Designing a minibinder against a Uma2 family endonuclease

A site that mixes nonpolar side chains, charged groups and an open strand edge poses a chemical problem: a binder must displace water without leaving polar groups unpaired. Here the site belongs to a Uma2 family endonuclease from Bacillota, and the binder has 90 residues.

Target sequence: MENIIPKNKRITYEEFEEIDSKTDEMLEFINGEIYLLSAPSVAHQRILTNLSTEFGIYFRDKKCKHFVAPLDVILQNAQEKHKVQPDIAVICDEKGLTENNYTKSNNPNICMQLQSPLS

Starting binder: MDEEDEEFEEALRELIRIIAKFSYSLDFMDMDEVLDYLIDELEEMDIDNGDSKITIKIEPIDDNLIIIRITITGDDDSFVITLYIYQDND

Folding the sequences together gives this model.
């Protein structure tokens, strides 16, 4: 994951939404900064499938569930709003789920992103 | 089947089981307690595997959001898992 706007300038969530609405790229918004997600490879997909299986086994008899991409997750408090697009999200309170994204978390949520920084 | 690939995949599965357990624990434990256990488990895993190196970076973002970056480096492979851990303080 790489910051495609690596300047010291923070933008608002509304400014991010404008940028996001005009691209087909998968973007995350964290702490006022935009990050571009890499397109997944076959190797990435194979690893993700194995990881999803392990989450499925662990959560089979528990109230929490895991979800795999694509899923937009909105993380917000009174001061800050973030948008992440995880490979896997664990959600234990389904009140925040919508058809298109998870709009809030009643905690705890873990969202997991898989990256290979070396070739 | 490559034995190095098999060992790397097993290490990754073990890491995910640890992450799954602690993601569930966040539902009923304080974040500080869960983070302590996560770090202890990851350090123990790193010692047990010997040849793989696990690097953990913790980045507090705001009052509710912590990012944890876990880098797993083997002989030929390097892999980063980024966790976004969010806890509502209500």
């Amino acid at each position: 994951m790489e910051n495609i706007i690596p300047k010291n300038k923070r933008i608002t969530y509304e400014e991010f939404e404008e940028i996001d609405s005009k691209t087909d790229e998968m973007l995350e918004f964290i702490n006022g900064e935009i990050y571009l997600l890499s397109a997944p490879s076959v190797a990435h997909q194979r690893i993700l499938t194995n990881l999803s299986t392990e989450f499925g086994i662990y959560f089979r008899d528990k109230k929490c569930k895991h979800f795999v991409a694509p899923l937009d997750v909105i993380l917000q408090n009174a001061q800050e709003k973030h948008k992440v697009q995880p490979d896997i999200a664990v959600i234990c309170d389904e009140k925040g789920l919508t058809e298109n994204n998870y709009t809030k978390s009643n905690n705890p949520n873990i969202c997991m992103q898989l990256q290979s920084p070396l070739s | 089947m490559d034995e190095e690939d098999e060992e790397f995949e097993e290490a990754l599965r073990e890491l995910i089981r640890i992450i799954a357990k602690f993601s569930y624990s966040l539902d009923f434990m304080d974040m500080d307690e869960v983070l302590d256990y996560l770090i202890d488990e990851l350090e123990e895993m790193d010692i047990d595997n010997g040849d793989s190196k696990i690097t953990i970076k913790i980045e507090p973002i705001d009052d509710n959001l912590i990012i944890i970056r876990i880098t797993i480096t083997g002989d030929d492979d390097s892999f980063v898992i980024t966790l976004y851990i969010y806890q509502d303080n209500d």

All structures and binding effects here are a model's predictions, not measurements. Each candidate is made from and compared with the reference, the best design so far, and its swaps are dropped unless it becomes the new reference. Residues belong to the binder unless identified as the target's.

1. Would threonine in place of Val80 disrupt binding? No, predicted binding looks undisturbed. This third-strand residue pairs with target Gln115 through a backbone hydrogen bond, which threonine keeps while giving up valine's packing there. Both side chains are beta-branched and suit strands, which may explain the tolerance. The starting design remains the reference.

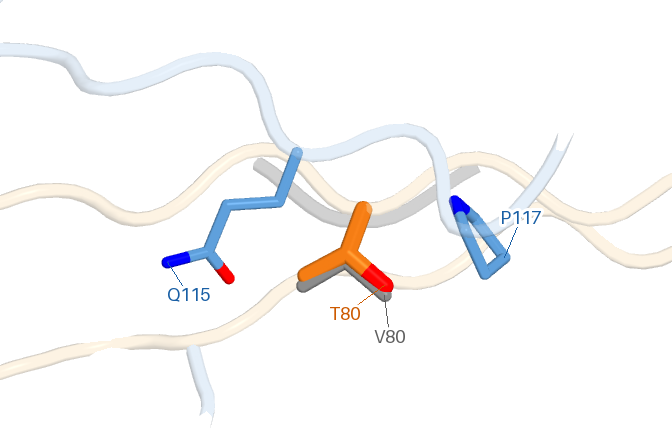
Threonine (orange) in place of Val80 (gray), with target Gln115 and Pro117 in blue. Here and below, any dashes link polar atoms that lie close in one sampled model; a bond that most other predictions lack is treated as absent in the text.

2. Is methionine in place of Gln87 worth trying? Probably not; binding is predicted to fall. This loop position has no regular partner until methionine reaches target Pro108. Meanwhile Ser23 and Leu83 lose target Ile110, and Asp27 loses target Cys92, so a peripheral contact seems to come at the expense of existing packing.

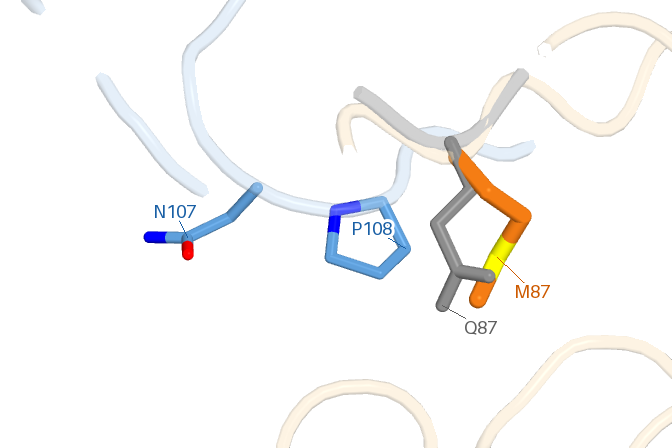
Methionine in place of Gln87, with target Asn107 and Pro108.

3. Can glutamate in place of Phe22 be regarded as beneficial? No, it is predicted to be severely detrimental. Phe22, in the first helix, only grazes target Ile110, yet the candidate cannot be placed reliably on the target. That light contact hardly explains the result; the ring may instead support the binder's own fold.

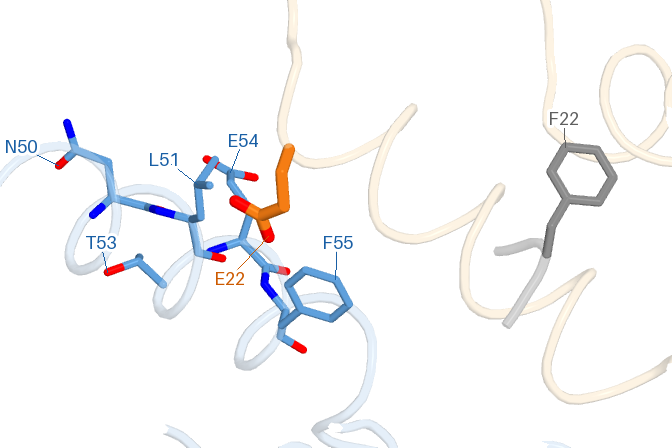
Glutamate in place of Phe22, overlaid on the earlier pose, with target Leu51, Glu54 and Phe55.

4. Would tryptophan in place of Phe79 disrupt binding? No, it enhances predicted binding. From the third strand, phenylalanine rests against target Ile47 and Leu114. Tryptophan keeps both and adds target Ala43, His44, Gln115 and Ser116. Its larger double ring apparently fills the space between the target's helix and strand more completely. This candidate becomes the reference.

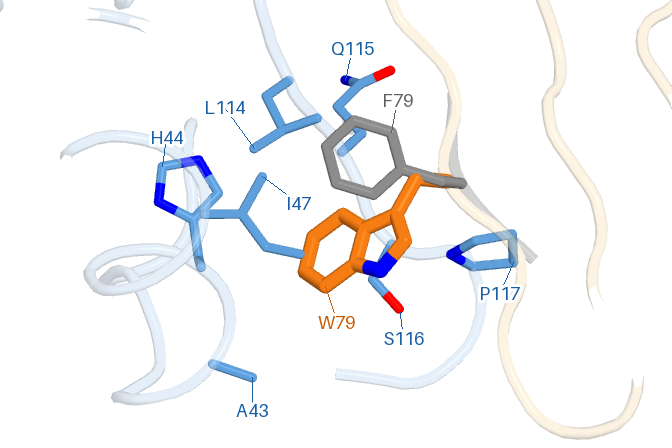
Tryptophan in place of Phe79, with target Ala43, His44, Ile47 and Leu114 through Pro117.

5. Is it worth putting serine in place of Leu26, aspartate in place of Ser78 and valine in place of Ile81? Probably not; binding is predicted to fall sharply. Ser26 loses leucine's faint contacts with target Asn109 and Ile110, Asp78 only skims target Pro117 where serine packed, and Val81 still meets target Met112. Arg17 also loses its salt bridge to target Glu54. Several small losses may add up.

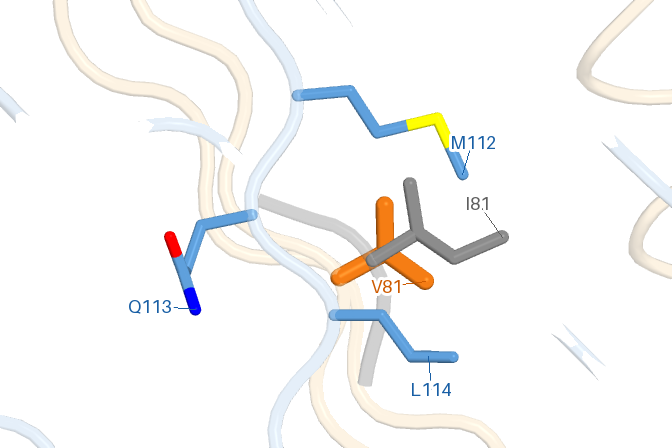
Valine in place of Ile81, with target Met112, Gln113 and Leu114.

6. Can aspartate in place of Glu9, glutamate in place of Ile19 and arginine in place of Leu26 help engage the target? No, the predicted harm is large, and the binder shifts position. The shorter Asp9 loses the salt bridge to target Arg46, and Arg26 finds no lasting partner. Glu19 presses a charge against the target's nonpolar Phe55, Val90 and Ile110. That is probably costly, though none of these helix swaps is tested alone.

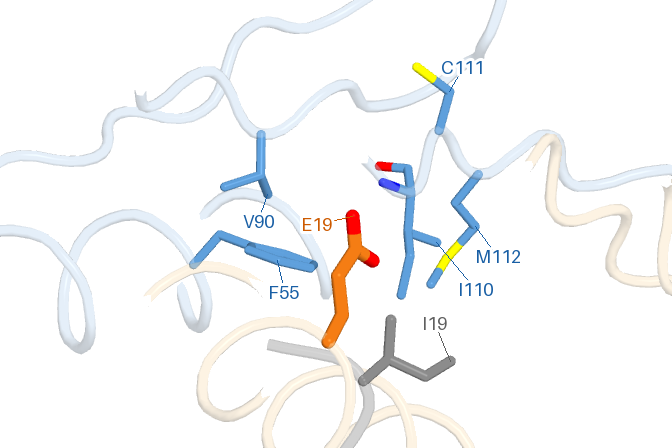
Glutamate in place of Ile19, with target Phe55, Val90 and Ile110.

7. Would phenylalanine in place of Leu26, methionine in place of Leu65 and glutamine in place of Asp90 disrupt binding? Yes, modelled binding is badly disrupted. On the second strand, Met65 keeps target His82 and adds target Leu75, while Phe26 and Gln90 make no consistent contact. The trouble may lie along the helix, where Ser23 loses target Asn109 and Ile110, and Tyr24 loses target Cys64.

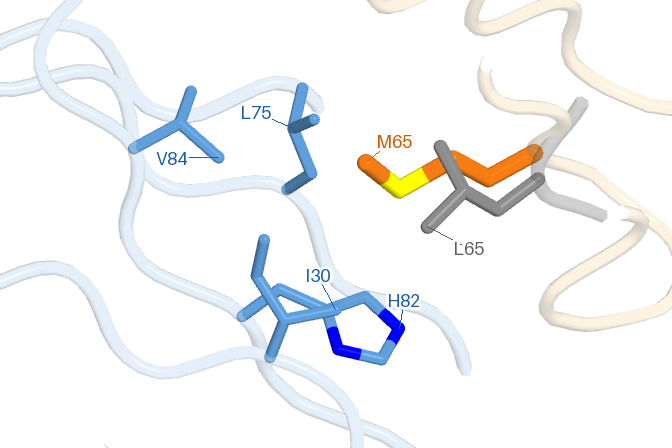
Methionine in place of Leu65, with target Ile30, Leu75, His82 and Val84.

8. Is valine in place of Ile19 worthwhile? Probably not; weaker binding is expected. Valine settles against target Phe55 and Ile110, which isoleucine only brushes. However, Arg17, Ala20 and Lys21 lose target Glu54, Phe55 and Tyr58, respectively. Removing one carbon may reseat the helix, improving a local fit at its neighbours' expense.

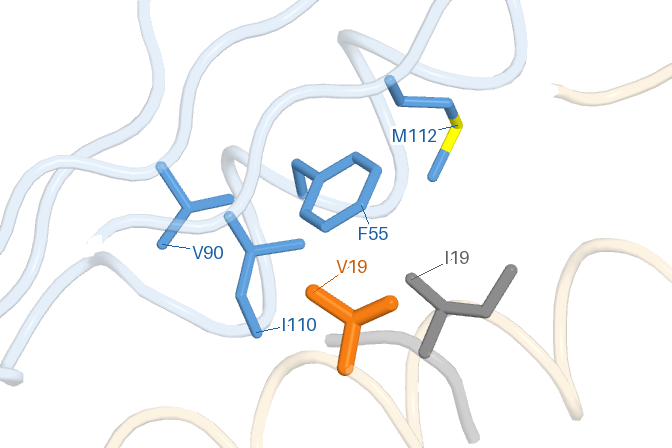
Valine in place of Ile19, with target Phe55, Val90, Ile110 and Met112.

9. Can leucine in place of Met29 be regarded as beneficial? No, it is predicted to be inconsequential. Neither side chain engages the target consistently from this loop, so exchanging one nonpolar group for another probably matters little. Elsewhere, Tyr86 gains target His82 and Leu12 loses target Leu51.

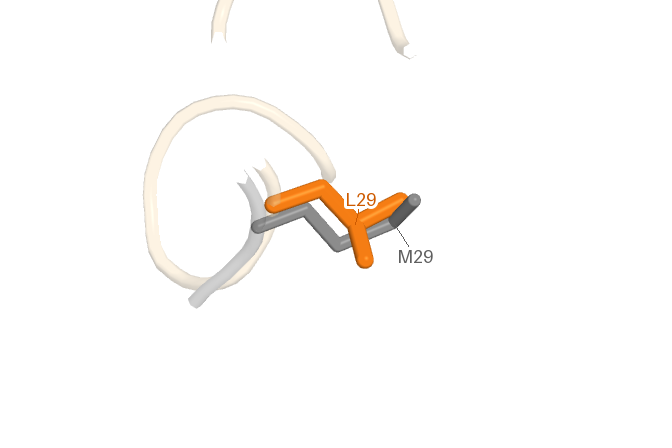
Leucine in place of Met29, with no target residue near enough to draw.

10. Would histidine in place of Leu12, histidine in place of Tyr24 and serine in place of Asp62 disrupt binding? Yes, a large loss is predicted. His12 gives up leucine's packing against target Ile47 and Leu51. Tyr24 spans target Tyr58, Phe59, Lys62 and Cys64, but histidine retains only the first. Ser62 hydrogen bonds to target Glu80 instead of target His82. Lost nonpolar coverage at two points on the helix is a plausible cause.

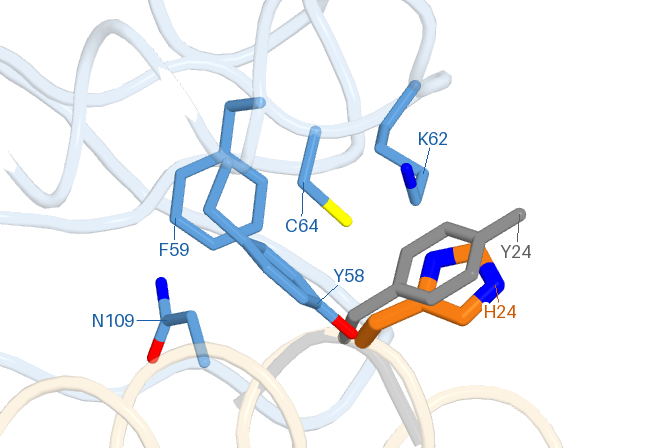
Histidine in place of Tyr24, with target Tyr58, Phe59, Lys62 and Cys64.

11. Is it worth putting glutamate in place of Asp27, isoleucine in place of Leu65 and proline in place of Leu83? Probably not; predicted binding drops steeply. The binder shifts, with Ile65 now against target Ile91 and Tyr102. Glu27 loses the salt bridge to target Lys63, and Pro83 loses target Met112. Proline lacks a backbone amide hydrogen and may distort the third strand, although its effect is not isolated.

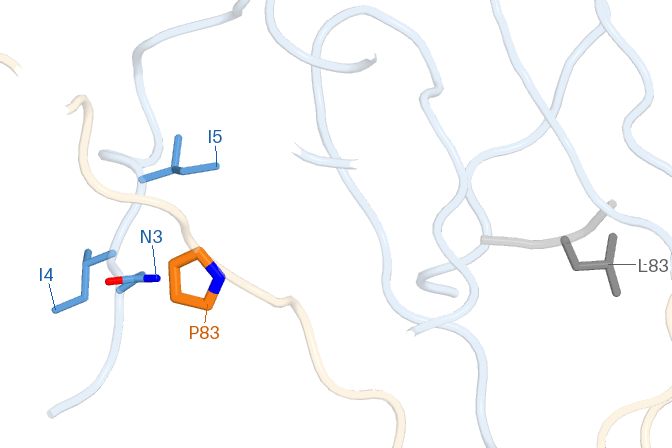
Proline in place of Leu83, with the old binder overlaid on the new pose and target Asn3, Ile4 and Ile5.

12. Can lysine in place of Arg13, asparagine in place of Trp79 and asparagine in place of Thr82 benefit binding? No, they are computed to be very detrimental. Lys13 scarcely reaches target Glu54, where arginine packed, while Asn82 preserves the backbone bond to target Gln113. Asn79 reduces tryptophan's broad footprint to a faint touch on target Ile47, consistent with this position needing a large ring.

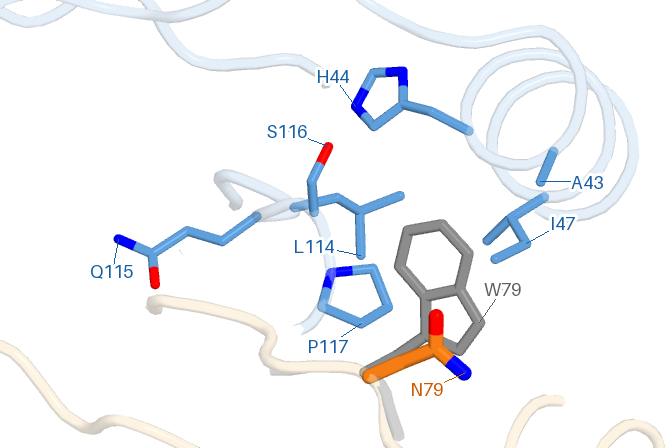
Asparagine in place of Trp79, with target Ala43, His44, Ile47 and Leu114.

13. Would glutamate in place of Lys21, lysine in place of Tyr24 and phenylalanine in place of Tyr86 disrupt binding? Yes, predicted binding is far weaker. Glu21 leaves target Tyr58, the only partner Lys24 retains. Phe86 stays against target Leu75 and Gln76 but, lacking a hydroxyl, loses hydrogen bonds to the backbone of target Gln76 and Asn77. Its new backbone bond to target Asn109 apparently cannot offset these losses.

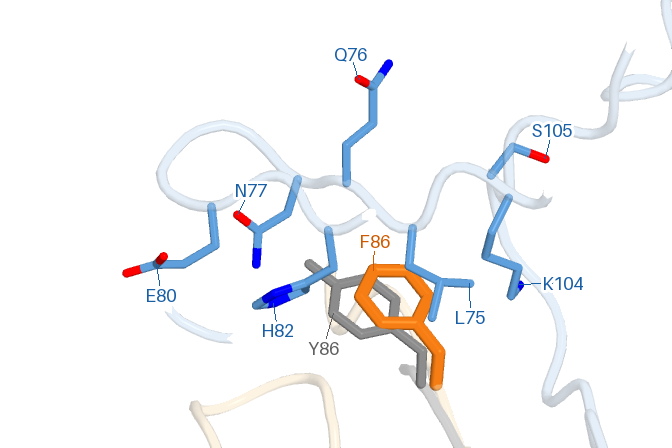
Phenylalanine in place of Tyr86, with target Leu75, Gln76, Asn77 and Lys104.

14. Is lysine in place of Leu83 worth trying? Probably not; binding is predicted to fall drastically, and no dependable bound arrangement emerges. Leucine lies against target Met112, between two binder residues that pair with the target's backbone. Burying a charge there would mean stripping away its water, which could unsettle both the interface and the fold.

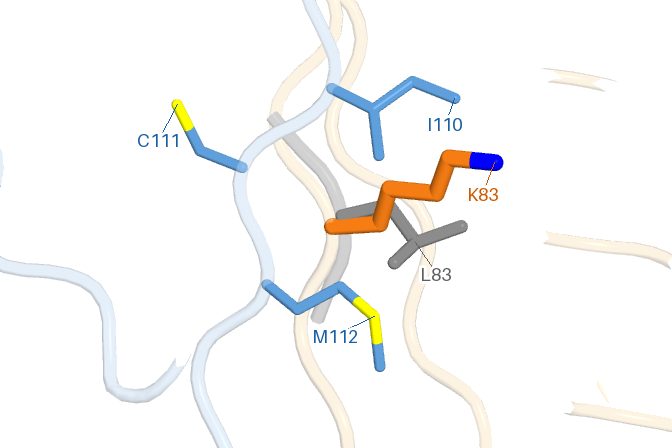
Lysine in place of Leu83, with target Ile110, Cys111 and Met112.

15. Can isoleucine in place of Tyr84, valine in place of Ile85 and asparagine in place of Asp90 be regarded as beneficial? Yes, a gain in binding is predicted. Ile84 trades packing against target Ile30 and Cys111 for target Val84, keeping the backbone bond to that cysteine. Val85, like isoleucine, only brushes the target, and position 90 stays free. Asp27 and Tyr86 gain hydrogen bonds to target Asn109 and Glu80, respectively. The strand may sit better, but no single swap can take credit. All three join Trp79 in the new reference.

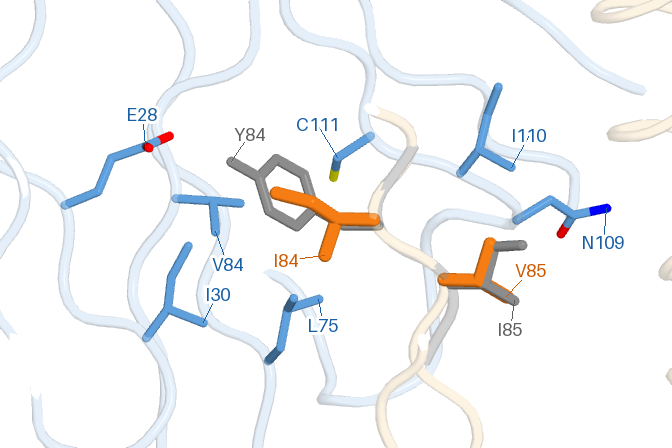
Isoleucine in place of Tyr84 and valine in place of Ile85, with target Ile30, Val84, Ile110 and Cys111.

16. Would valine in place of Ile16, leucine in place of Tyr24 and valine in place of Ile81 disrupt binding? Yes, modelled binding weakens. Each smaller residue keeps its partners, including target Leu51, Glu54 and Phe55 for Val16. Yet Leu12, Arg17 and Lys21 lose target Ile47, Glu54 and Tyr58, respectively, suggesting that side-chain volume helps position the whole helix.

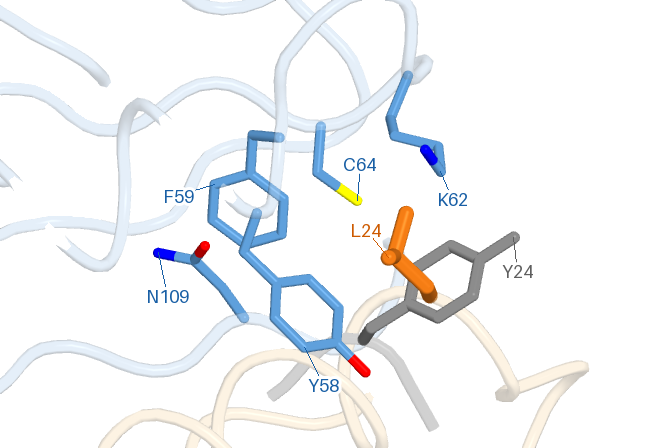
Leucine in place of Tyr24, with target Tyr58, Phe59, Lys62 and Cys64.

17. Is it worth combining valine in place of Ile16, leucine in place of Tyr24 and aspartate in place of Ile66? Probably not; binding is expected to decline. Val16 keeps its partners, Leu24 even adds target Lys63, and position 66 stays off the interface. However, Glu9 loses its salt bridge to target Arg46, and Lys21 again leaves target Tyr58. The repeated helix swaps are suspects, though neither is isolated.

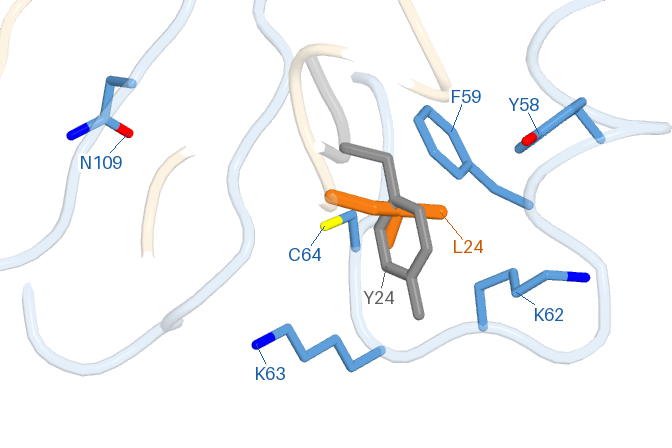
Leucine in place of Tyr24, with target Tyr58, Phe59 and Lys62 through Cys64.

18. Can serine in place of Leu26, phenylalanine in place of Tyr86 and asparagine in place of Asp88 help engage the target? No, they are predicted to be highly detrimental. Ser26 gives up packing against target Asn109. Phe86 keeps the ring's packing but loses hydrogen bonds to target Asn77 and Glu80. New bonds from Phe86 and Asn88 to the target's backbone seem a poor substitute for the leucine and the hydroxyl.

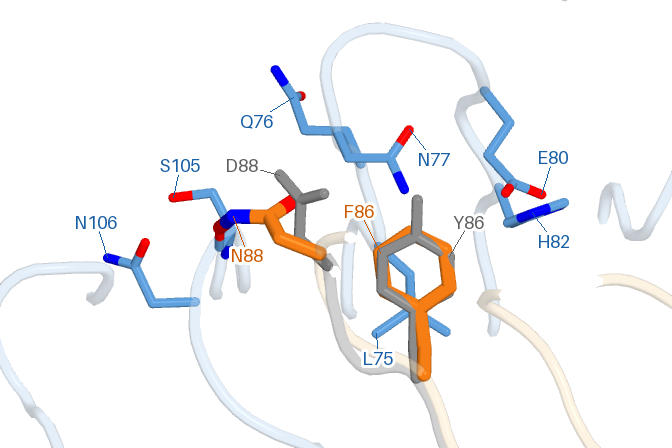
Phenylalanine in place of Tyr86 and asparagine in place of Asp88, with target Asn77, Glu80 and Ser105.

19. Would valine in place of Ala20, alanine in place of Leu26 and leucine in place of Ile84 disrupt binding? Yes, a loss is predicted. Val20 exchanges target Phe59 for target Glu54, Ala26 moves to target Ile110, and Leu84 packs against target Cys111 instead of target Val84. Glu9, Arg13 and Ile16 all lose contacts, so extra bulk at position 20 may be nudging the helix away.

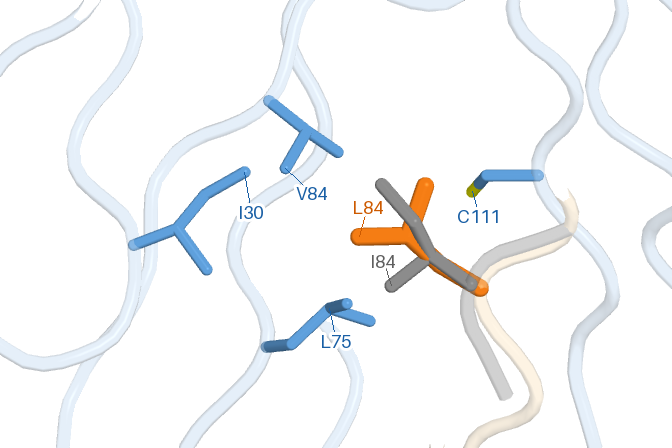
Leucine in place of Ile84, with target Ile30, Leu75, Val84 and Cys111.

The best design overall is candidate 15, which carries Trp79, Ile84, Val85 and Asn90 and is predicted to bind far better than the start, with a confidently modelled interface.

Final binder: MDEEDEEFEEALRELIRIIAKFSYSLDFMDMDEVLDYLIDELEEMDIDNGDSKITIKIEPIDDNLIIIRITITGDDDSWVITLIVYQDNN

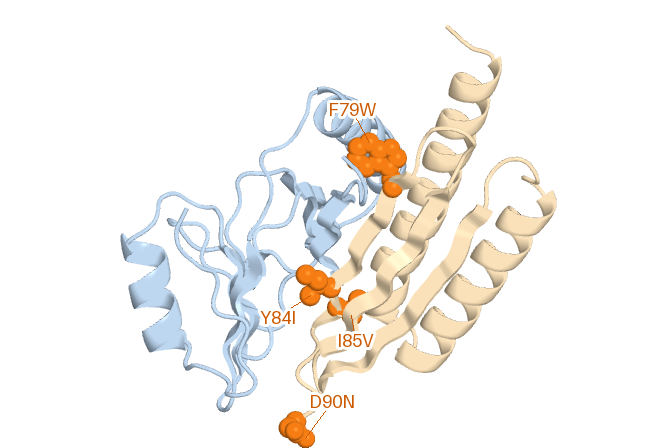
The final complex, with the target pale blue, the binder pale orange and side chains changed from the start as orange spheres.

The predictions favor a binder whose third strand pairs with the target's, through backbone bonds from positions 80, 82 and 84 to target Gln115, Gln113 and Cys111. Along it, they favor a large aromatic ring at 79, the only gain traced to a single swap, and nonpolar residues at 81 and 83 against target Met112. Position 80 accepts valine or threonine. Combined swaps give less certain support to Ile84 with Val85, and to a tyrosine at 86 that can hydrogen bond to target Asn77 and Glu80.

On the helix, the predictions favor Leu12, Ile16, a small Ala20 and a broad Tyr24 covering the target's nonpolar face from Ile47 to Phe59. Glu9, Arg17 and Asp27 add salt bridges to target Arg46, Glu54 and Lys63. Ile19, Phe22 and probably Leu26 are worth keeping despite their modest contacts. The predictions argue against charge at 22 or 83 and probably 19, proline in the pairing strand, and swaps that gain one local contact while loosening the rest of the helix.